# Shaping a minibinder, change by change

Our target is a ribosomal protein eL8/eL30/eS12/Gadd45 domain-containing protein.

Its sequence: MRDKVFSYLGFAARTRNLVTGYNTCIMMMEKRKVKLLILTKDLAENTVKKMLQQCNKSNVEYRIFGSSDELSQITGKTGKGIFGITDQHFAEIICKEIDRIQSEKEGF

Our starting minibinder: SADEGYEDFAPFDAEEHIELFSFLVEKARRGQVSRRIGRQARRAARRARRLSPRERARELARILA

Predicted structure:
């Protein structure tokens, strides 16, 4: 079964509840607009470290999920590894779905 | 295209599609999307259990186009 997280992200993108990119996500976190930050597994360590520092500073939930190729296709862009969900209710749905998938994989 | 867009929404069951349609209805109530989108989403939510997964996904993509 295809992971539903990608479909939820596609919906968020089309409803303008998704922002992408390092600088944009930093700015939006500072404005308290980001409710969930998603970082792809293939991001450089230094980039992840900087983004998590901002998440802690701004008290923003985060998850590490997927690859840049997988998530960029959803937005119709390339090379994106940082995604911010700006709707609280939708962020909660996506978090739960990510956790469900990651819990199932870890059960082995 | 709209055909490509609907495939992104194909893995959902009826309850999940209804939740997405309901999200659009709520956004319309708050003035964050057009009232036309809200009416289309409400209509789709009511019919969702009588539609196949592909039909629901197509309807969602069409509303968002």
């Amino acid at each position: 079964m295809r992971d539903k997280v990608f479909s939820y992200l596609g919906f968020a993108a089309r409803t303008r509840n998704l922002v992408t990119g390092y600088n944009t996500c930093i700015m939006m976190m500072e404005k308290r607009k980001v409710k969930l930050l998603i970082l792809t597994k293939d991001l450089a360590e230094n980039t992840v470290k900087k983004m998590l520092q901002q998440c802690n500073k701004s008290n923003v939930e985060y998850r590490i999920f997927g690859s840049s190729d997988e998530l960029s296709q959803i937005t119709g862009k390339t090379g994106k590894g940082i995604f911010g969900i700006t709707d609280q209710h939708f962020a909660e749905i996506i978090c739960k779905e990510i956790d469900r998938i990651q819990s199932e994989k870890e059960g082995f | 295209s709209a055909d490509e867009g609907y495939e992104d929404f194909a893995p959902f069951d009826a309850e999940e599609h209804i939740e997405l349609f309901s999200f659009l209805v709520e956004k319309a109530r708050r003035g964050q999307v057009s009232r036309r989108i809200g009416r289309q989403a409400r209509r789709a939510a009511r019919r969702a259990r009588r539609l196949s997964p592909r039909e629901r996904a197509r309807e969602l993509a069409r509303i968002l186009a």

Every structure I describe, and every gain, loss or tie, is a computational estimate rather than a measurement.

## Design 1

If I had to sum up the prediction for p.Leu24Phe with p.Lys27His, it'd be "far worse". In the starting binder's second helix, Leu24 rests against target Phe11, while Lys27 grazes target Asn17. The variant can't be placed reliably, so crowding by the larger Phe24 is only a guess.

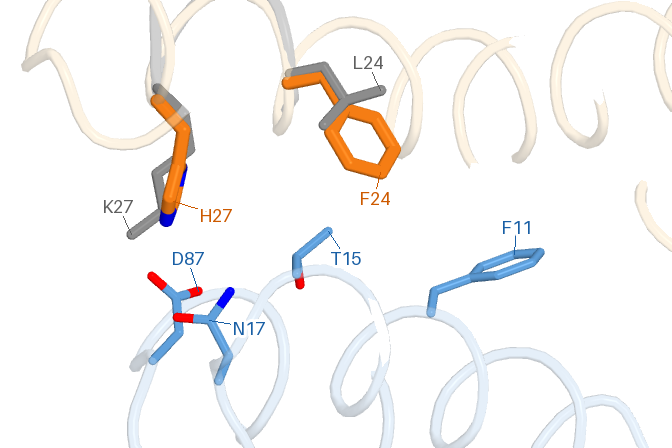
Here are p.Leu24Phe and p.Lys27His near target Phe11 and Asn17, with old side chains gray, new ones orange and target residues blue. Here and below, any dashes link polar atoms that lie close in one sampled model; some don't hold up in repeat predictions, and the text doesn't count them.

## Design 2

Provided p.Asp8Ser, p.Pro11Asn and p.Leu60Ile are present, the binder's hold is predicted to loosen. In its first helix, Asp8 forms salt bridges with target Arg2 and Arg14 and a backbone hydrogen bond to target Ser7. Uncharged serine loses these, which may explain the decline, since binder position 11 stays peripheral and position 60 still meets target Phe11.

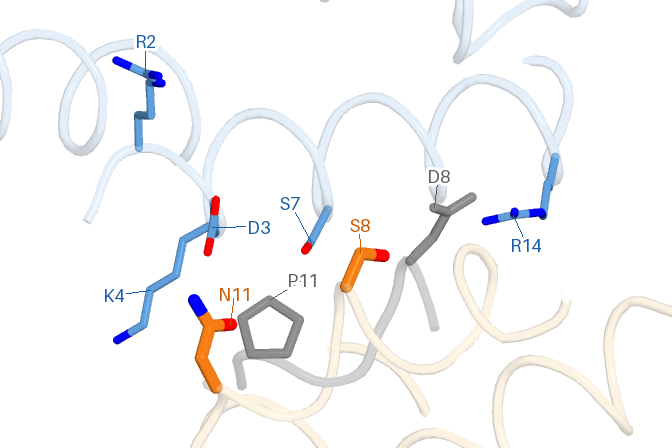
We see p.Pro11Asn and p.Asp8Ser beside target Arg2, Lys4, Ser7 and Arg14.

## Design 3

As a variant of the running best, p.Pro11Leu with p.Lys27Arg and p.Leu60Trp is a much weaker predicted binder. It gives up a loop proline and adds bulk where the fourth helix meets target Phe11. No dependable binding arrangement emerges, so contacts can't tell us why.

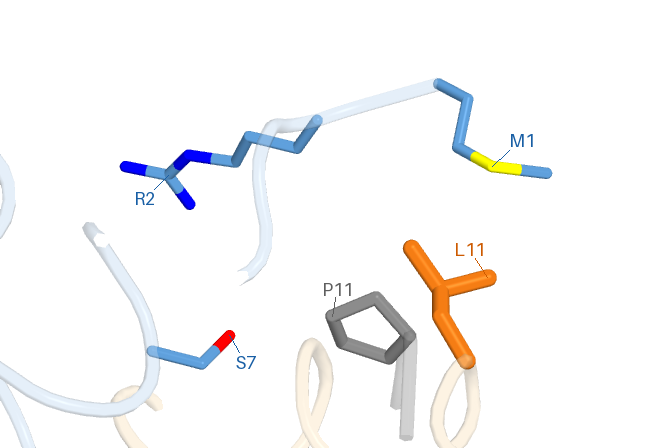
This is p.Pro11Leu with target Met1, Arg2 and Ser7.

## Design 4

If I had to sum up p.Lys27Met in a word, the prediction would be "better". Methionine only brushes target Asn17, as lysine did. Nearby, though, binder Arg30 gains a salt bridge to target Asp87, and binder Gln32 gains hydrogen bonds with target Thr15 and Arg16. Perhaps an uncharged side chain helps this region settle. We carry it forward.

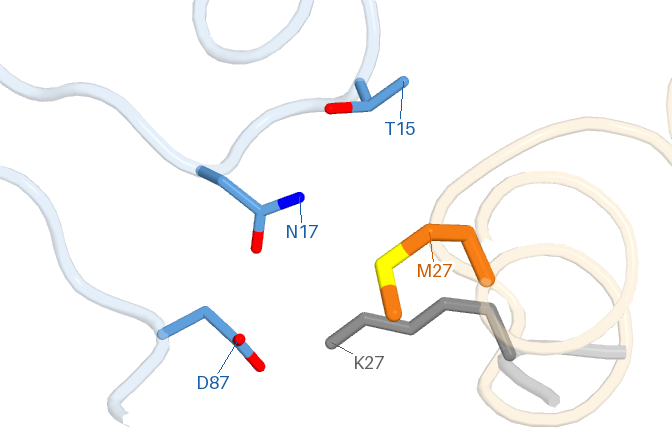
Target Thr15, Asn17 and Asp87 accompany p.Lys27Met.

## Design 5

With p.Asp8Leu and p.Glu19Met present, the hold is expected to tighten. Binder Leu8 keeps the backbone hydrogen bond and trades salt bridges for packing against target Ser7, Gly10 and Ile74. In the second helix, Glu19 hardly reached target Ile93, whereas Met19 lies against it and target Tyr8. Nonpolar side chains seem to suit these patches, though I can't divide the credit. Both changes stay.

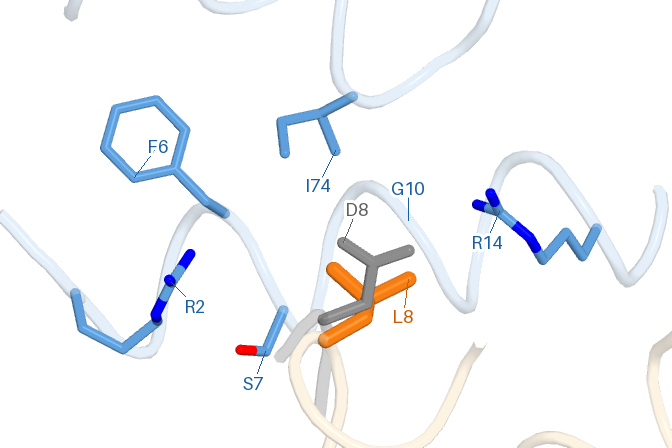
Here is p.Asp8Leu among target Arg2, Ser7, Gly10, Arg14 and Ile74.

## Design 6

As a variant of the running best, p.Leu20Asp with p.Gln32Trp and p.Val33Gln is predicted to bind far more weakly. There's no trustworthy pose to inspect. I suspect a charge is unwelcome where binder Leu20 meets target Tyr8, Phe11 and Phe90, but tryptophan could also disrupt the binder loop's hydrogen bonds to target Thr15, Arg16 and Asn17.

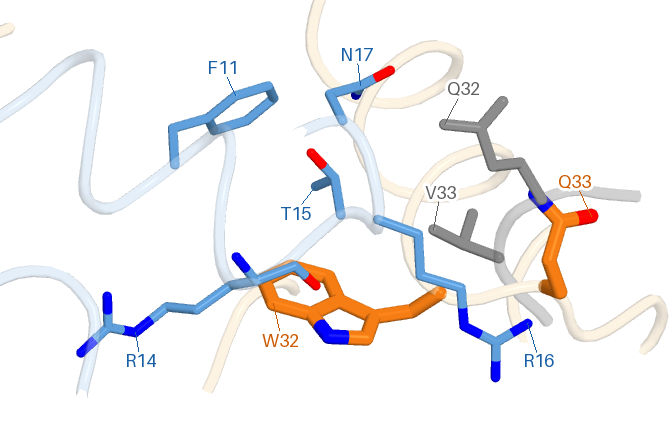
Laid onto the earlier design's pose, p.Gln32Trp and p.Val33Gln appear beside target Thr15, Arg16 and Asn17.

## Design 7

My word for the computed effect of p.Phe12Leu, p.Phe23Ser and p.Gln40Glu is "better". The binder's loop residue 12 still meets target Lys4, Ser7 and Tyr8, and residue 40, in the third helix, has no lasting contact either way. Binder Phe23 covered target Phe11, His89 and Phe90; serine keeps only Phe90.

Binder Met19 and Met27 now reach that ring too, possibly because serine leaves room. Elsewhere, binder Phe9 gains target Ser7, and binder Leu60 leaves target Phe11. We keep all three changes without knowing which helps.

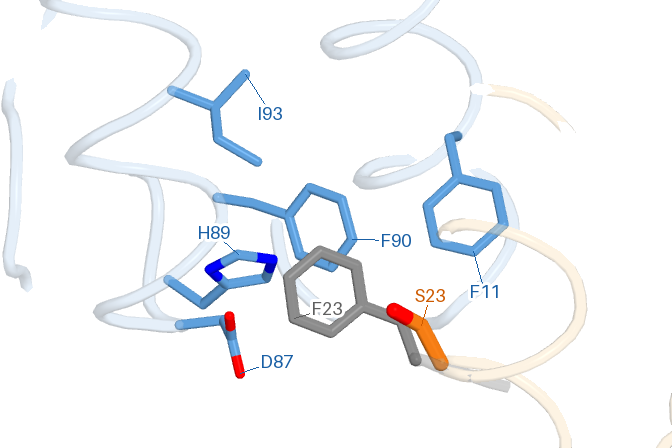
We see p.Phe23Ser with target Phe11, His89 and Phe90.

## Design 8

Provided p.Glu7Gly is present, the predicted hold stays about the same. Neither residue at this first-helix position steadily contacts the target, which fits a tie. We keep Glu7.

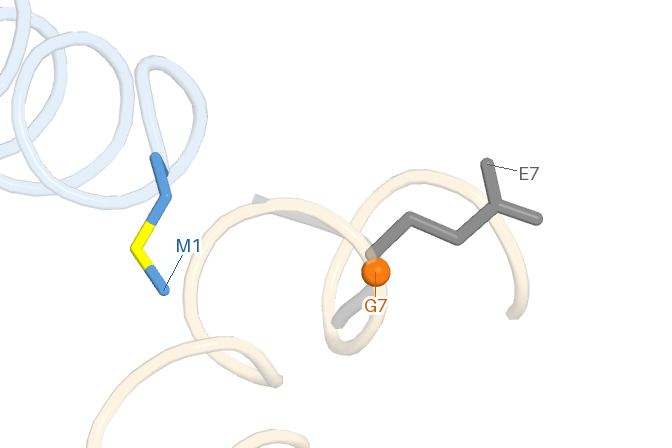
This is p.Glu7Gly with target Met1.

## Design 9

As a variant of the running best, p.Leu20Phe is a weaker predicted binder. The ring meets target Tyr8, Phe11 and Phe90, just as leucine did, but binder Met19 loses target Tyr8 and Phe90. Despite new polar contacts elsewhere, I infer that extra bulk costs more by displacing a neighbor.

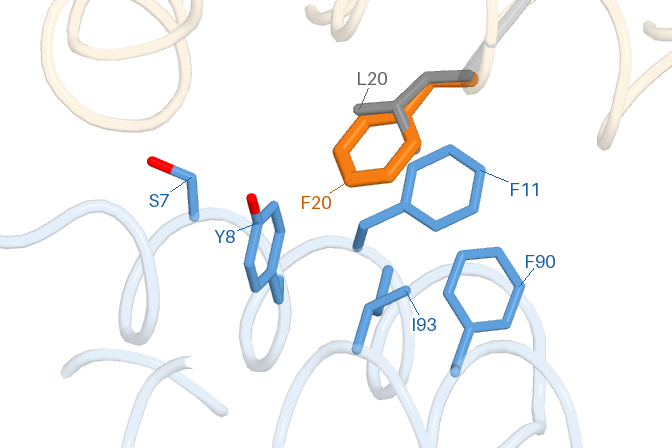
Target Tyr8, Phe11 and Phe90 are drawn around p.Leu20Phe.

## Design 10

If I had to sum up p.Met19Glu with p.Met27Lys, the prediction would be "worse". Both restore starting residues. Binder Glu19 trades nonpolar packing for contact and a hydrogen bond with target His89. Binder Lys27 leaves target Phe11 and Phe90 and pairs with target Asp87, which loses its bridge to binder Arg30. These polar contacts apparently don't replace what the methionines provide.

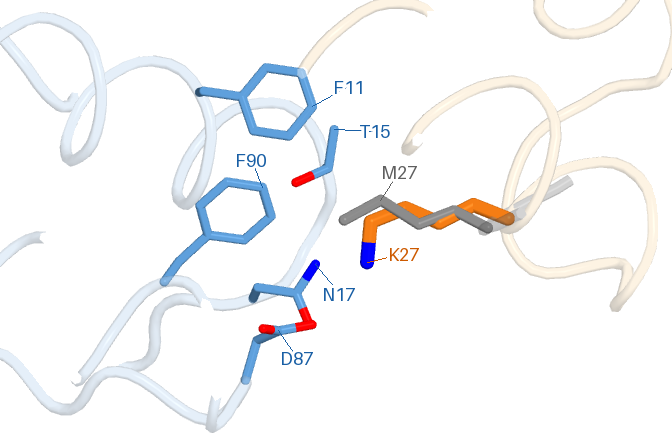
Here is p.Met27Lys near target Phe11, Thr15, Asp87 and Phe90.

## Design 11

With p.Leu64Val present, the modelled grip is essentially unchanged. Both side chains reach target Phe11 and Arg14 from the fourth helix, and binder Leu60 regains target Phe11. A smaller residue seems tolerable, but the running best retains leucine.

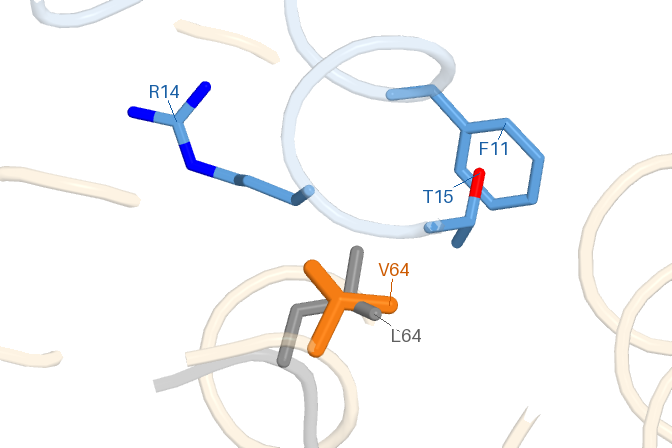
We see p.Leu64Val beside target Phe11, Arg14 and Thr15.

## Design 12

Compared with the running best, p.Leu20Tyr is predicted to be a far weaker binder. Tyrosine keeps target Tyr8 and Phe11 but loses target Phe90, and binder Leu8 and Leu12 shed some packing. A large ring with a polar hydroxyl probably fits this aromatic patch poorly.

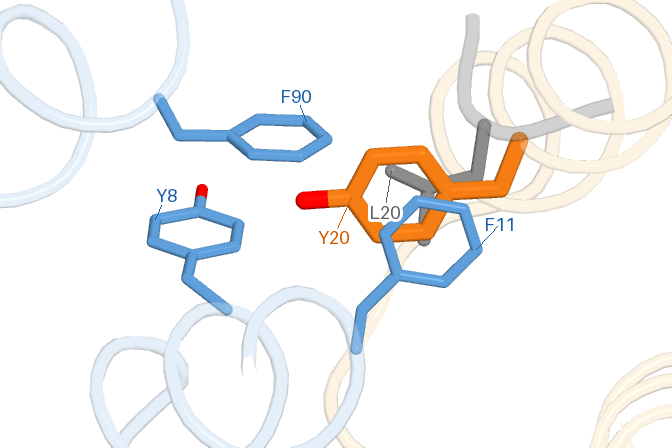
This is p.Leu20Tyr among target Tyr8, Phe11 and Phe90.

## Design 13

For p.Val33Lys, my one-word summary of the prediction is "worse". The binder's loop valine sits against target Thr15; lysine merely skims target Arg14. Binder Met27 also loses its aromatic partners and binder Arg30 its salt bridge, suggesting that the disturbance spreads into the second helix.

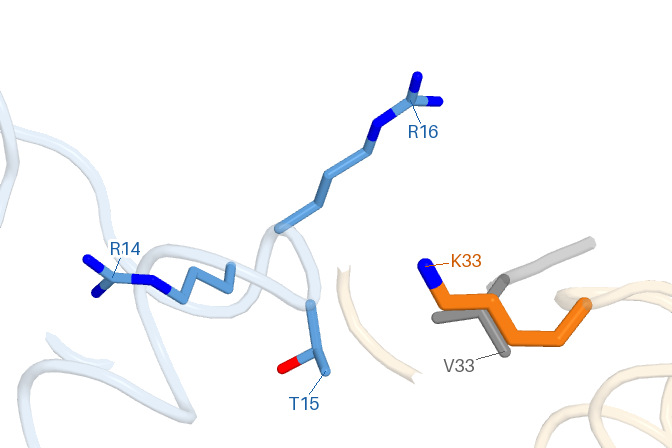
Target Arg14, Thr15 and Arg16 accompany p.Val33Lys.

## Design 14

Provided p.Leu8Tyr and p.Leu20Phe are present, the hold is expected to loosen greatly. Binder Tyr8 keeps target Ile74 but trades packing on target Ser7 and Gly10 for Arg14. With binder Phe20, neighboring Met19 again loses target Tyr8. The drop exceeds that of p.Leu20Phe alone, so the new tyrosine probably adds a cost.

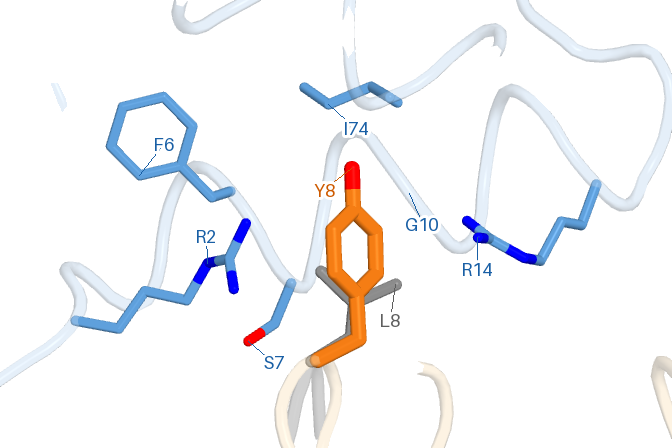
Here is p.Leu8Tyr with target Ser7, Gly10, Arg14 and Ile74.

## Design 15

As a variant of the running best, p.Leu8Phe with p.Phe9Leu is a weaker predicted binder. Both first-helix positions keep their partners, and binder Phe8 adds target Arg14, so local contacts don't explain it. Farther away, binder Met27 loses target Phe11, and binder Val33 loses target Thr15.

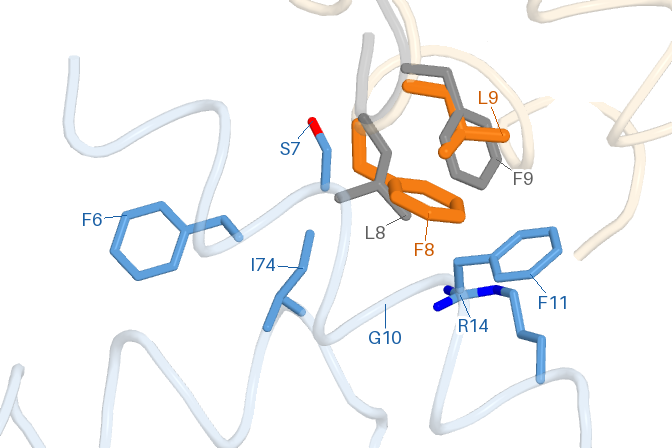
We see p.Leu8Phe and p.Phe9Leu near target Ser7, Phe11, Arg14 and Ile74.

## Design 16

If I had to sum up the prediction for p.Pro11Asp with p.Leu12Thr, it'd be "far worse". In the binder's loop, Asp11 lacks even proline's glancing contacts. Leu12 covered target Lys4, Ser7 and Tyr8, while the smaller, polar threonine just brushes Lys4. Binder Leu8 also loses its backbone hydrogen bond and target Ile74, so this loop may help position the first helix.

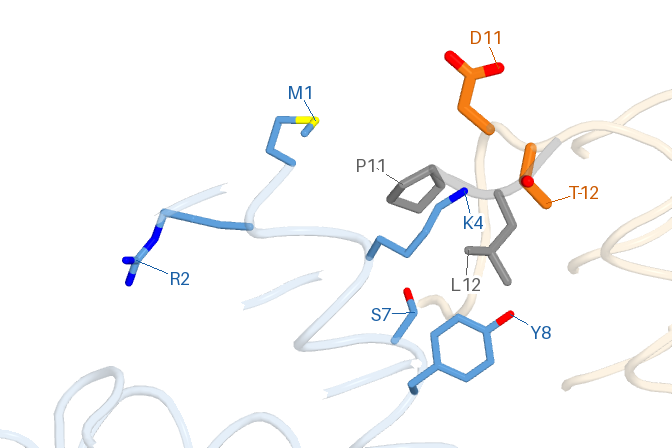
Here are p.Leu12Thr and p.Pro11Asp beside target Lys4, Ser7 and Tyr8.

## What this target wants

Our overall best is design 7, predicted to bind far better than the start, with a confidently modelled interface. It carries p.Asp8Leu, p.Phe12Leu, p.Glu19Met, p.Phe23Ser, p.Lys27Met and p.Gln40Glu.

Its sequence: SADEGYELFAPLDAEEHIMLFSSLVEMARRGQVSRRIGREARRAARRARRLSPRERARELARILA

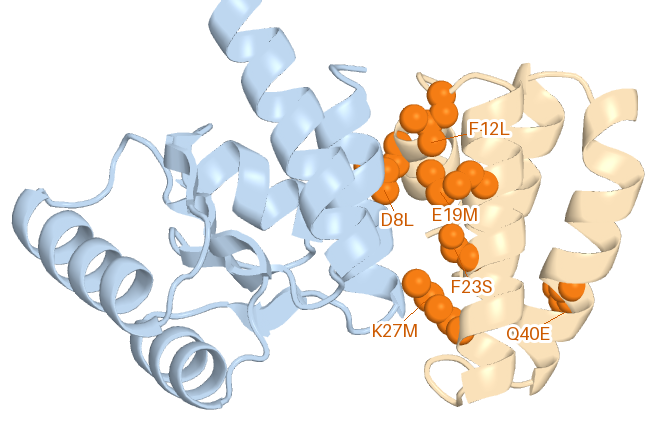
The whole complex shows the target in pale blue, the binder in pale orange and side chains that differ from the start as orange spheres.

The predictions favor nonpolar, nonaromatic side chains against the target's Tyr8, Phe11 and Phe90. The binder supplies Met19, Leu20, Leu24 and Met27, with a small Ser23 among them. Binder Leu8, Phe9 and Leu12 extend the packing around target Ser7, and binder Val33 covers target Thr15.

Polar contacts complete the favored interface: binder Glu16 pairs with target Lys4, binder Arg30 with target Asp87, and binder Gln32 hydrogen-bonds to target Thr15 through Asn17. Binder position 7 tolerates glycine, and 64 tolerates valine.

As for what to avoid, the predictions argue most directly against aromatic rings at binder position 20 and lysine at 33. They also disfavor charges at 19, 20 and 27, rings at 8 and threonine at 12, though that evidence comes mostly from combined changes.